User: How can a nanobody grip a site where aromatic rings lie among charged side chains and exposed loop backbone? The target is a helix-turn-helix transcriptional regulator from Roseibium.

Target: MNATAEMLTSREQEAFASDTAIMTIDEVLADTKLGKTTVYELMATGTFPKSFKLVGKKMVWLRSEIEHWKRWRIEVSKGDERWHPPAE

Starting nanobody: QVQLQESGGGLVQAGDSLRLSCTTSGSILNFPTMGWFRQAPGEEREFGASIRGLDITNYADSVKGRFTISRDNAKNTVYLQMNSLKAEDTAVYYCAASSQWYAYSESDYAYWGQGTQVTVSS

Backbone model:
């Protein structure tokens, strides 16, 4: 196992242990205001937080991962070419 | 065409500090994950540090506590602050970028700089 995979895994394990709040797909949709199709498209391209199976086939996310991703997307939106700060 | 340009390498003494910079030619916001890798002569390139999103960082055990990765999105720049340098830190340091939210291995980084030489003499 290479050092990159081990380091990322350790960091994610520490974050997981410190916060176990989880979200279902319906909660993710409500919280992000995204459609289900959009969430699955983002997951397929590797640009959305990963889900995991809690019990059986139920797909859930860590709330902390969704919150961090939202903070990042807000930063991206501020950098959008069409967005301009008000003239001073 | 995305271009990554490293700067800040050089020759230093053991115990010194050095800060590397990596500037993207386009918006760094296209790259939620950025990383630094290094390659000593005759060795395989190895992971050093990564930053995901705004502030999730990871480090190789060999540099943990001595190196700090950070990003300044307004300047389209990622930094590697290297403290308490050792001779074993001598390598070419490469900046790398991924458009994916997660990057677990070298192959997940699609964009690479040409590298900057860091030499630590004892």
């Amino acid at each position: 196992m290479n050092a990159t995979a081990e380091m990322l895994t350790s960091r994610e394990q520490e974050a997981f242990a410190s916060d176990t709040a989880i979200m279902t797909i319906d909660e993710v949709l409500a919280d992000t205001k995204l459609g289900k199709t959009t969430v699955y498209e983002l997951m397929a391209t590797g640009t959305f937080p990963k889900s995991f199976k809690l019990v059986g086939k139920k797909m859930v996310w860590l709330r902390s991962e969704i919150e961090h991703w939202k903070r990042w997307r807000i930063e991206v939106s501020k950098g959008d070419e069409r967005w301009h700060p008000p003239a001073e | 065409q995305v271009q990554l340009q490293e700067s800040g390498g050089g020759l230093v003494q053991a115990g010194d500090s050095l800060r590397l910079s990596c500037t993207t030619s386009g918006s760094i916001l296209n790259f939620p994950t950025m990383g630094w890798f290094r390659q000593a002569p005759g060795e395989e390139r190895e992971f050093g540090a990564s930053i995901r999103g705004l502030d999730i960082t990871n480090y190789a055990d060999s540099v943990k506590g001595r190196f700090t990765i950070s990003r300044d999105n307004a300047k389209n720049t990622v930094y590697l602050q290297m403290n308490s340098l050792k001779a074993e830190d001598t390598a070419v340091y490469y900046c790398a970028a991924s458009s994916q939210w997660y990057a677990y291995s070298e192959s997940d980084y699609a964009y690479w700089g040409q590298g900057t030489q860091v030499t630590v003499s004892s």

Expert: It has to cover the rings while leaving polar groups a partner or access to water. Everything said here about structures and binding is computed, not measured. Numbering is sequential along each chain.

Initially, the binder's Leu29 and Pro32 in CDR1 and Leu54 in CDR2 surround target Trp72. Binder Arg52 and Asp55 form salt bridges with target Glu65 and Arg71, respectively, while CDR3 meets the target loop from Gly46 to Lys50. Each step modifies the reference, the best design so far.

User: What does N58I/W101S/Y104I do?

Expert: Computed binding drops sharply, and no reliable pose emerges. In CDR3, Trp101 normally hydrogen-bonds to target Gly46, backbone to backbone, and lies against target residues including Pro49, Trp69 and Trp72. Binder Asn58 and Tyr104 make little contact, so losing the indole is the likeliest cause, though it isn't isolated.

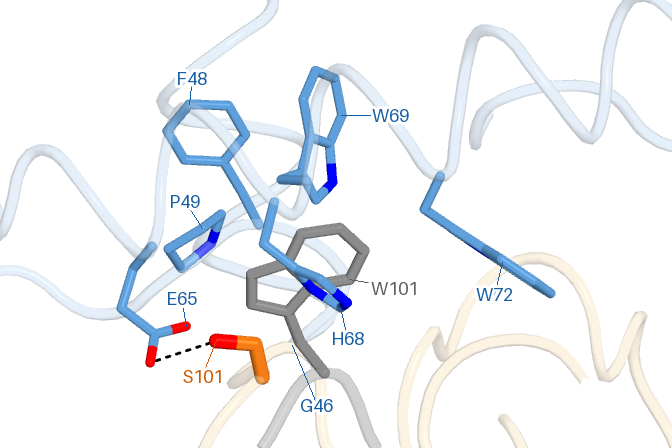
W101S near target Gly46, Trp69 and Trp72, with the old side chain gray, the new orange and target residues blue. Each close-up shows one of several predicted models, with close polar atoms joined by dashes; a bond that most other predictions lack is treated as absent in the text.

User: And P32M/D55S/N58M/Y104L?

Expert: The modelled interface deteriorates badly, leaving the binder's placement uncertain. The swaps remove Pro32's ring from target Trp72 and Asp55's charge from target Arg71, but the blame can't be apportioned.

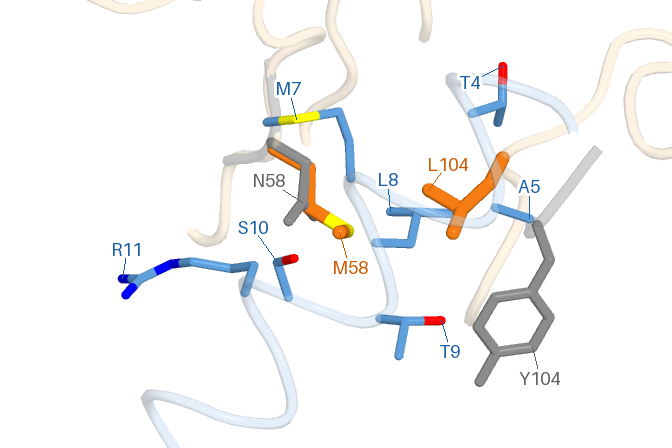
Y104L and N58M laid onto the earlier pose, near target Met7 and Leu8.

User: What about G53L alone, in CDR2?

Expert: Computed binding falls steeply. Gly53 only grazes target His68 and Trp72, and leucine yields no dependable pose. The loop probably needs glycine's small size or backbone freedom.

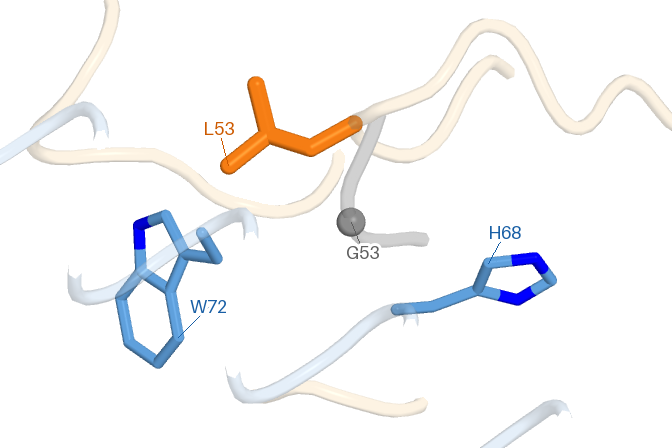
G53L beside target His68 and Trp72.

User: How does F31I/G53Y/Y104P fare?

Expert: The modelled interface deteriorates severely, with no convincing arrangement. Binder Phe31, in CDR1, merely brushes target Trp72 in the reference. Replacing Gly53 may be enough to explain this, although proline could also distort CDR3.

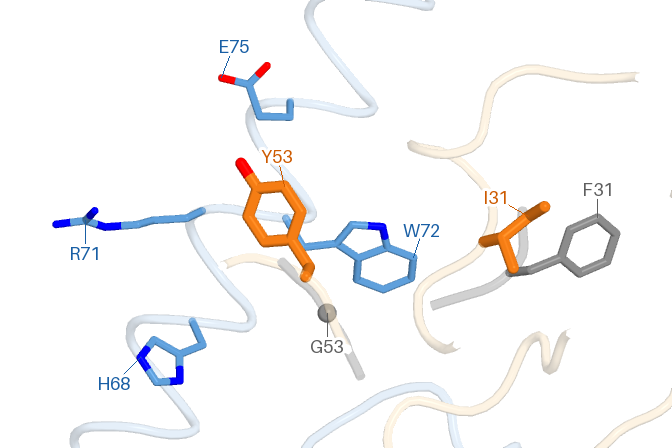
G53Y and F31I near target His68, Arg71 and Trp72.

User: What happens with Y102G, in CDR3?

Expert: The modelled interface improves, making this the reference. Glycine gives up tyrosine's packing against target Pro49 and Lys50 and its hydrogen bonds to Glu65 and the Lys50 backbone. But the pose shifts: binder Trp101 gains target Phe48 and a hydrogen bond to Glu65, and binder Gln100 reaches target Gly46, though Leu54 loses its backbone bond to target His68. Removing the ring may let its neighbours settle better.

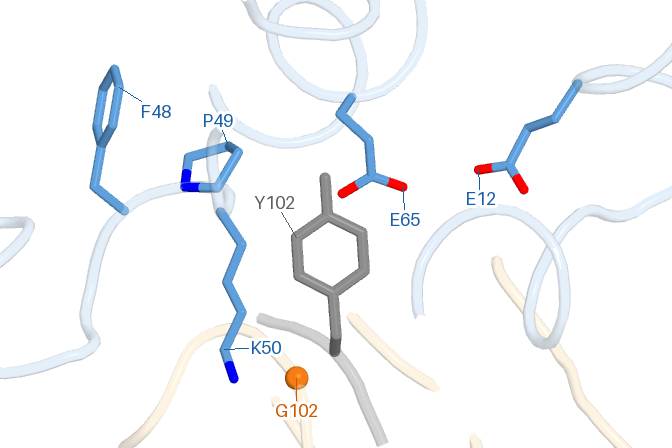
Y102G beside target Pro49, Lys50 and Glu65.

User: From there, I28Y/R52G/G53R/Q100W?

Expert: Computed binding goes far down, without a trustworthy pose. The binder loses the arginine that pairs with target Glu65 and again replaces Gly53. Either could matter, as could larger rings near target Trp72 and Gly46.

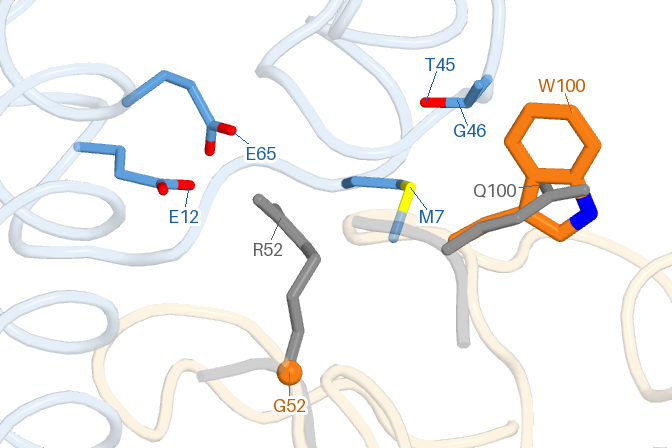
Q100W and R52G laid onto the earlier pose, near target Gly46 and Glu65.

User: And I28L/R52K/G53K?

Expert: The modelled interface deteriorates greatly, and its geometry is unresolved. Leucine stays hydrophobic near target Trp72, and Lys52 keeps a positive charge for target Glu65, so suspicion falls mainly on replacing Gly53.

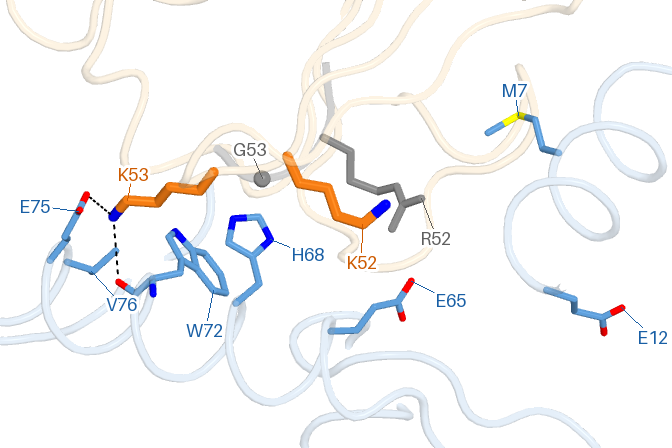
G53K and R52K near target Glu65, His68 and Trp72.

User: What does D55Y do in CDR2?

Expert: Computed binding holds about level, so the reference stays. The salt bridge to target Arg71 gives way to ring packing on target His68. Binder Leu54 also packs and hydrogen-bonds there, while Trp101 loses its bond to target Glu65. The exchanges seem to cancel.

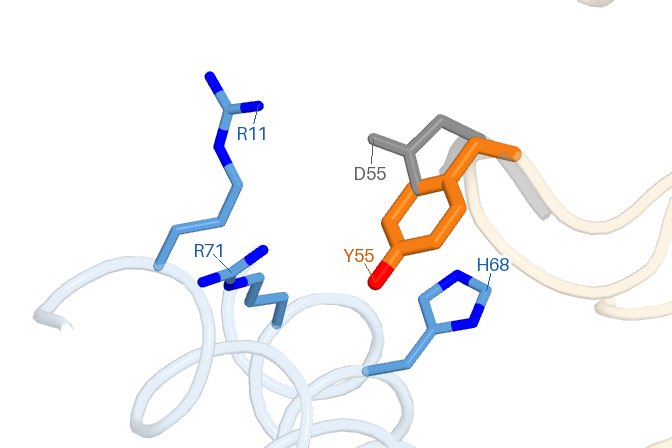
D55Y beside target His68 and Arg71.

User: How about P32Y/D55E/I56L/Y104F?

Expert: Computed binding drops heavily, with no credible pose. The original residues meet target Trp72, Arg71, His68 and Lys50, respectively. P32Y is the least conservative swap and a plausible culprit, but remains untested alone.

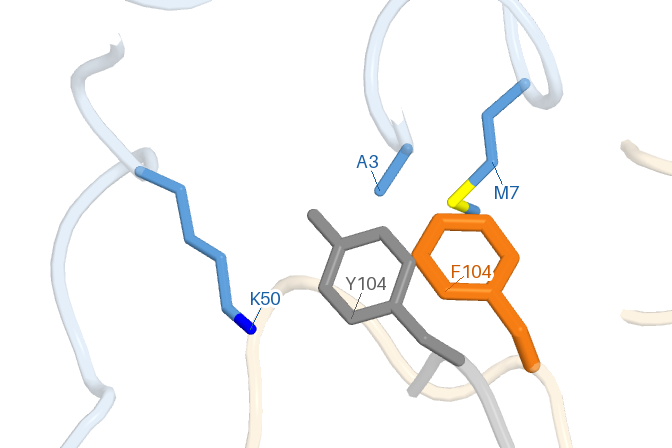
Y104F laid onto the earlier pose, near target Met7 and Lys50.

User: And P32T/L54S/W101L/A103L?

Expert: The modelled interface deteriorates drastically, and the binder can't be reliably placed. Its Pro32, Leu54 and Trp101 all ordinarily touch target Trp72, so these swaps probably dismantle that ring's hydrophobic cover. Binder Ala103 has no stable contact to lose.

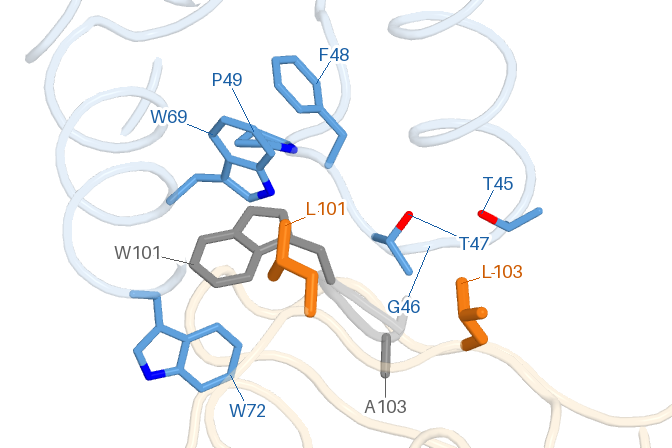
W101L and A103L near target Phe48, Trp69 and Trp72.

User: What about W101R by itself?

Expert: Computed binding plunges, leaving no dependable pose. This isolates Trp101, which spans the target's loop and its helical His68, Trp69 and Trp72. A flexible, charged arginine apparently cannot replace a broad indole against that largely aromatic surface.

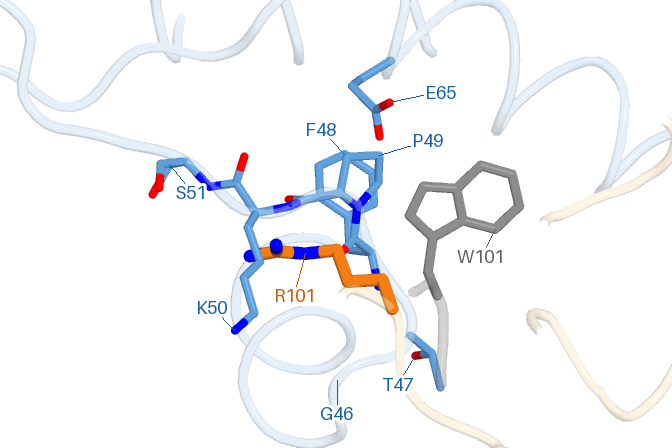
W101R laid onto the earlier pose, near target Phe48, Pro49 and Glu65.

User: What comes of I56R/Q100R/G102D?

Expert: Computed binding is essentially unchanged, and the reference stands. Arg56 keeps isoleucine's contact with target His68 and pairs with Glu65, but binder Arg52 and Trp101 lose their bonds to that glutamate. Asp102 adds a salt bridge to target Lys50 and a backbone bond to Gly46, which Arg100 touches as glutamine does. The new pairings may only repay what is lost.

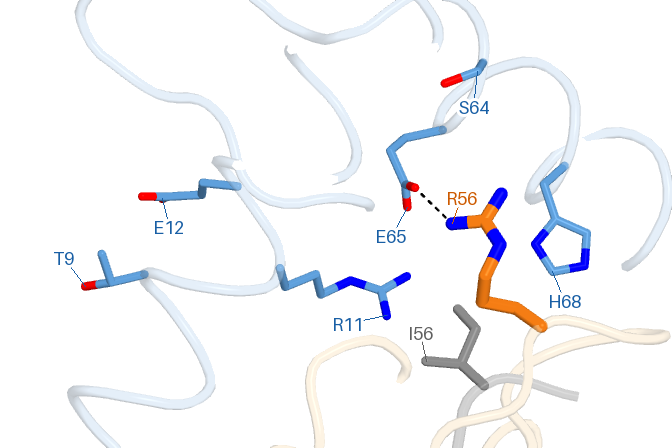
I56R beside target Glu65 and His68.

User: And Q100L, in CDR3?

Expert: The modelled interface is about as good as before, so the swap isn't kept. Both side chains rest against target Gly46, suggesting that this contact doesn't need an amide.

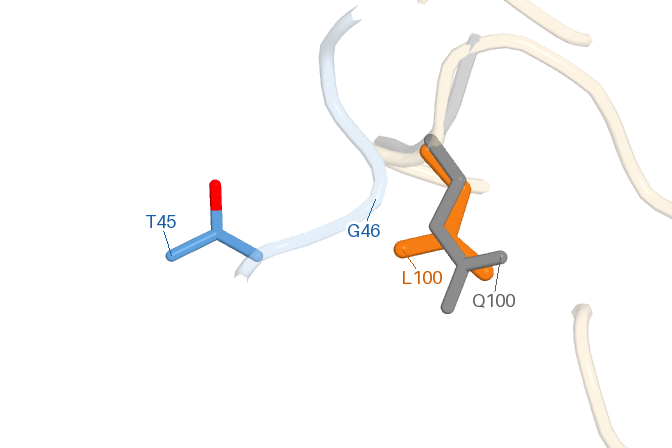
Q100L beside target Thr45 and Gly46.

User: How does I28G/L29Y/Y104V turn out?

Expert: Computed binding goes down a long way. The pose shifts, with binder residue 29 leaving target Trp72 and Val76 for Asp80, and Val104 lacking tyrosine's contact with target Lys50. The binder's Asp55 salt bridge goes, and its framework Arg71 leaves target Trp72. New contacts with target Pro86 apparently can't compensate.

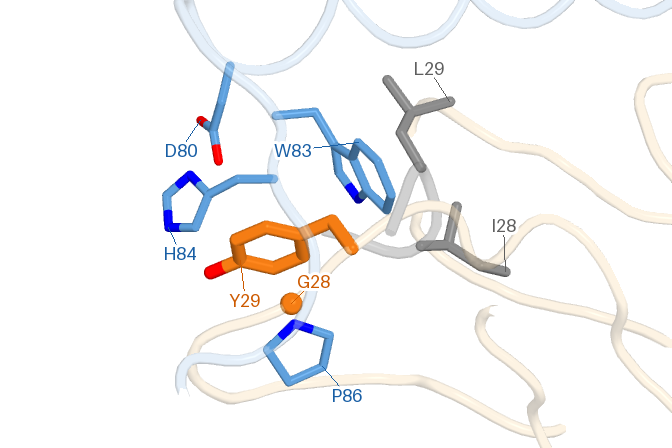
L29Y and I28G near target Asp80 and His84, with the old binder laid onto the new pose.

User: What about D55Y/I56R/G102N?

Expert: Computed binding goes up, and this becomes the reference. Tyr55 trades the salt bridge for packing on target Leu8, Gln13 and His68, and both it and Leu54 bond to His68 through their backbones. Arg56 moves from target His68 to Glu65. Asn102, unlike glycine, hydrogen-bonds to the target backbone at Gly46 and Phe48, though binder Gln100 and Trp101 lose some contacts.

A small amide may suit that exposed backbone. Still, although the other swaps appear in earlier neutral steps, the gain could depend on the combination.

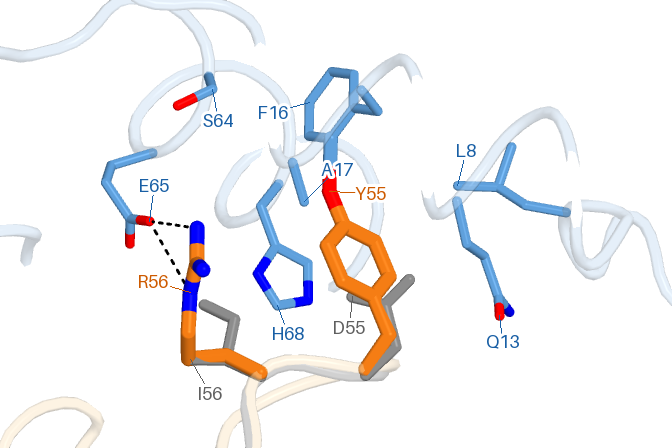
D55Y and I56R near target Leu8, Glu65 and His68, with the old binder laid onto the new pose.

User: And S99P, in CDR3?

Expert: Computed binding hardly moves, so serine stays. Either residue only skims target Thr47, and binder Tyr55 loses its backbone bond to target His68 at no evident cost.

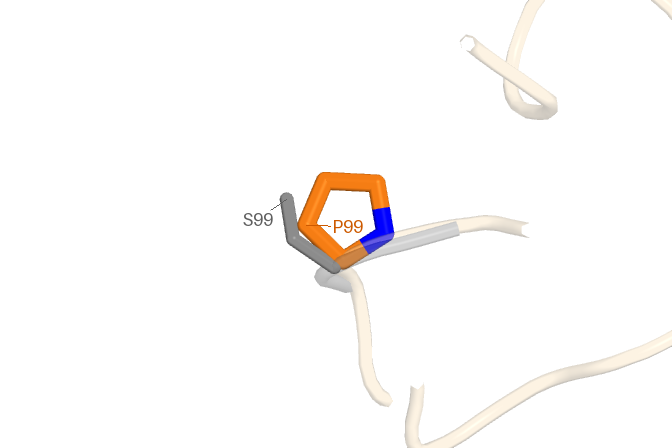
S99P, with no target residue close enough to draw.

User: What does N58F/Y59F/Q100R/A110P do?

Expert: The modelled interface improves, and all these swaps are kept. Arg100 settles against target Gly46, which glutamine only brushes in the preceding reference, and binder Trp101 regains target Phe48. Binder positions 58 and 59 in CDR2 and 110 in CDR3 make no stable contact before or after. They might shape the loops, but the contacts don't establish the cause.

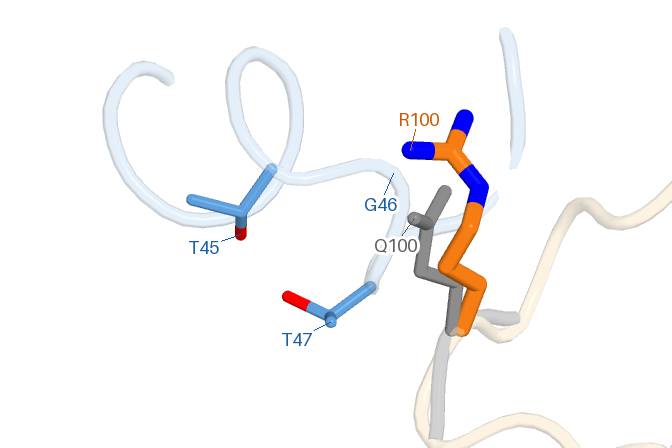
Q100R beside target Thr45, Gly46 and Thr47.

User: Which design is best overall?

Expert: The one carrying D55Y/I56R/N58F/Y59F/Q100R/Y102N/A110P, with a confidently modelled interface and computed binding far above the start.

Its sequence: QVQLQESGGGLVQAGDSLRLSCTTSGSILNFPTMGWFRQAPGEEREFGASIRGLYRTFFADSVKGRFTISRDNAKNTVYLQMNSLKAEDTAVYYCAASSRWNAYSESDYPYWGQGTQVTVSS

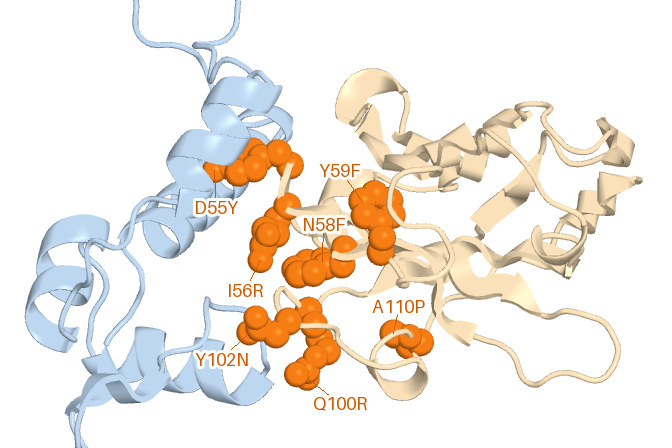
The final complex, with the target pale blue, the binder pale orange and changed side chains as orange spheres.

User: So what does this target want from a binder?

Expert: The predictions favor hydrophobic cover for target Trp72 from binder Leu29, Pro32, Leu54 and especially Trp101, whose indole also reaches the target loop. Around that core, they favor a combination of Tyr55 against target Leu8, Phe16 and His68, Arg56, and a small polar Asn102 bonding to the loop's backbone. Binder Tyr104 rests on target Lys50, while position 100 accepts varied chemistry.

Salt bridges look negotiable: none is among the final design's steady contacts, even from Arg56. The predictions argue against adding bulk at binder Gly53, replacing Trp101 with a charged residue, or disturbing the residues that enclose target Trp72.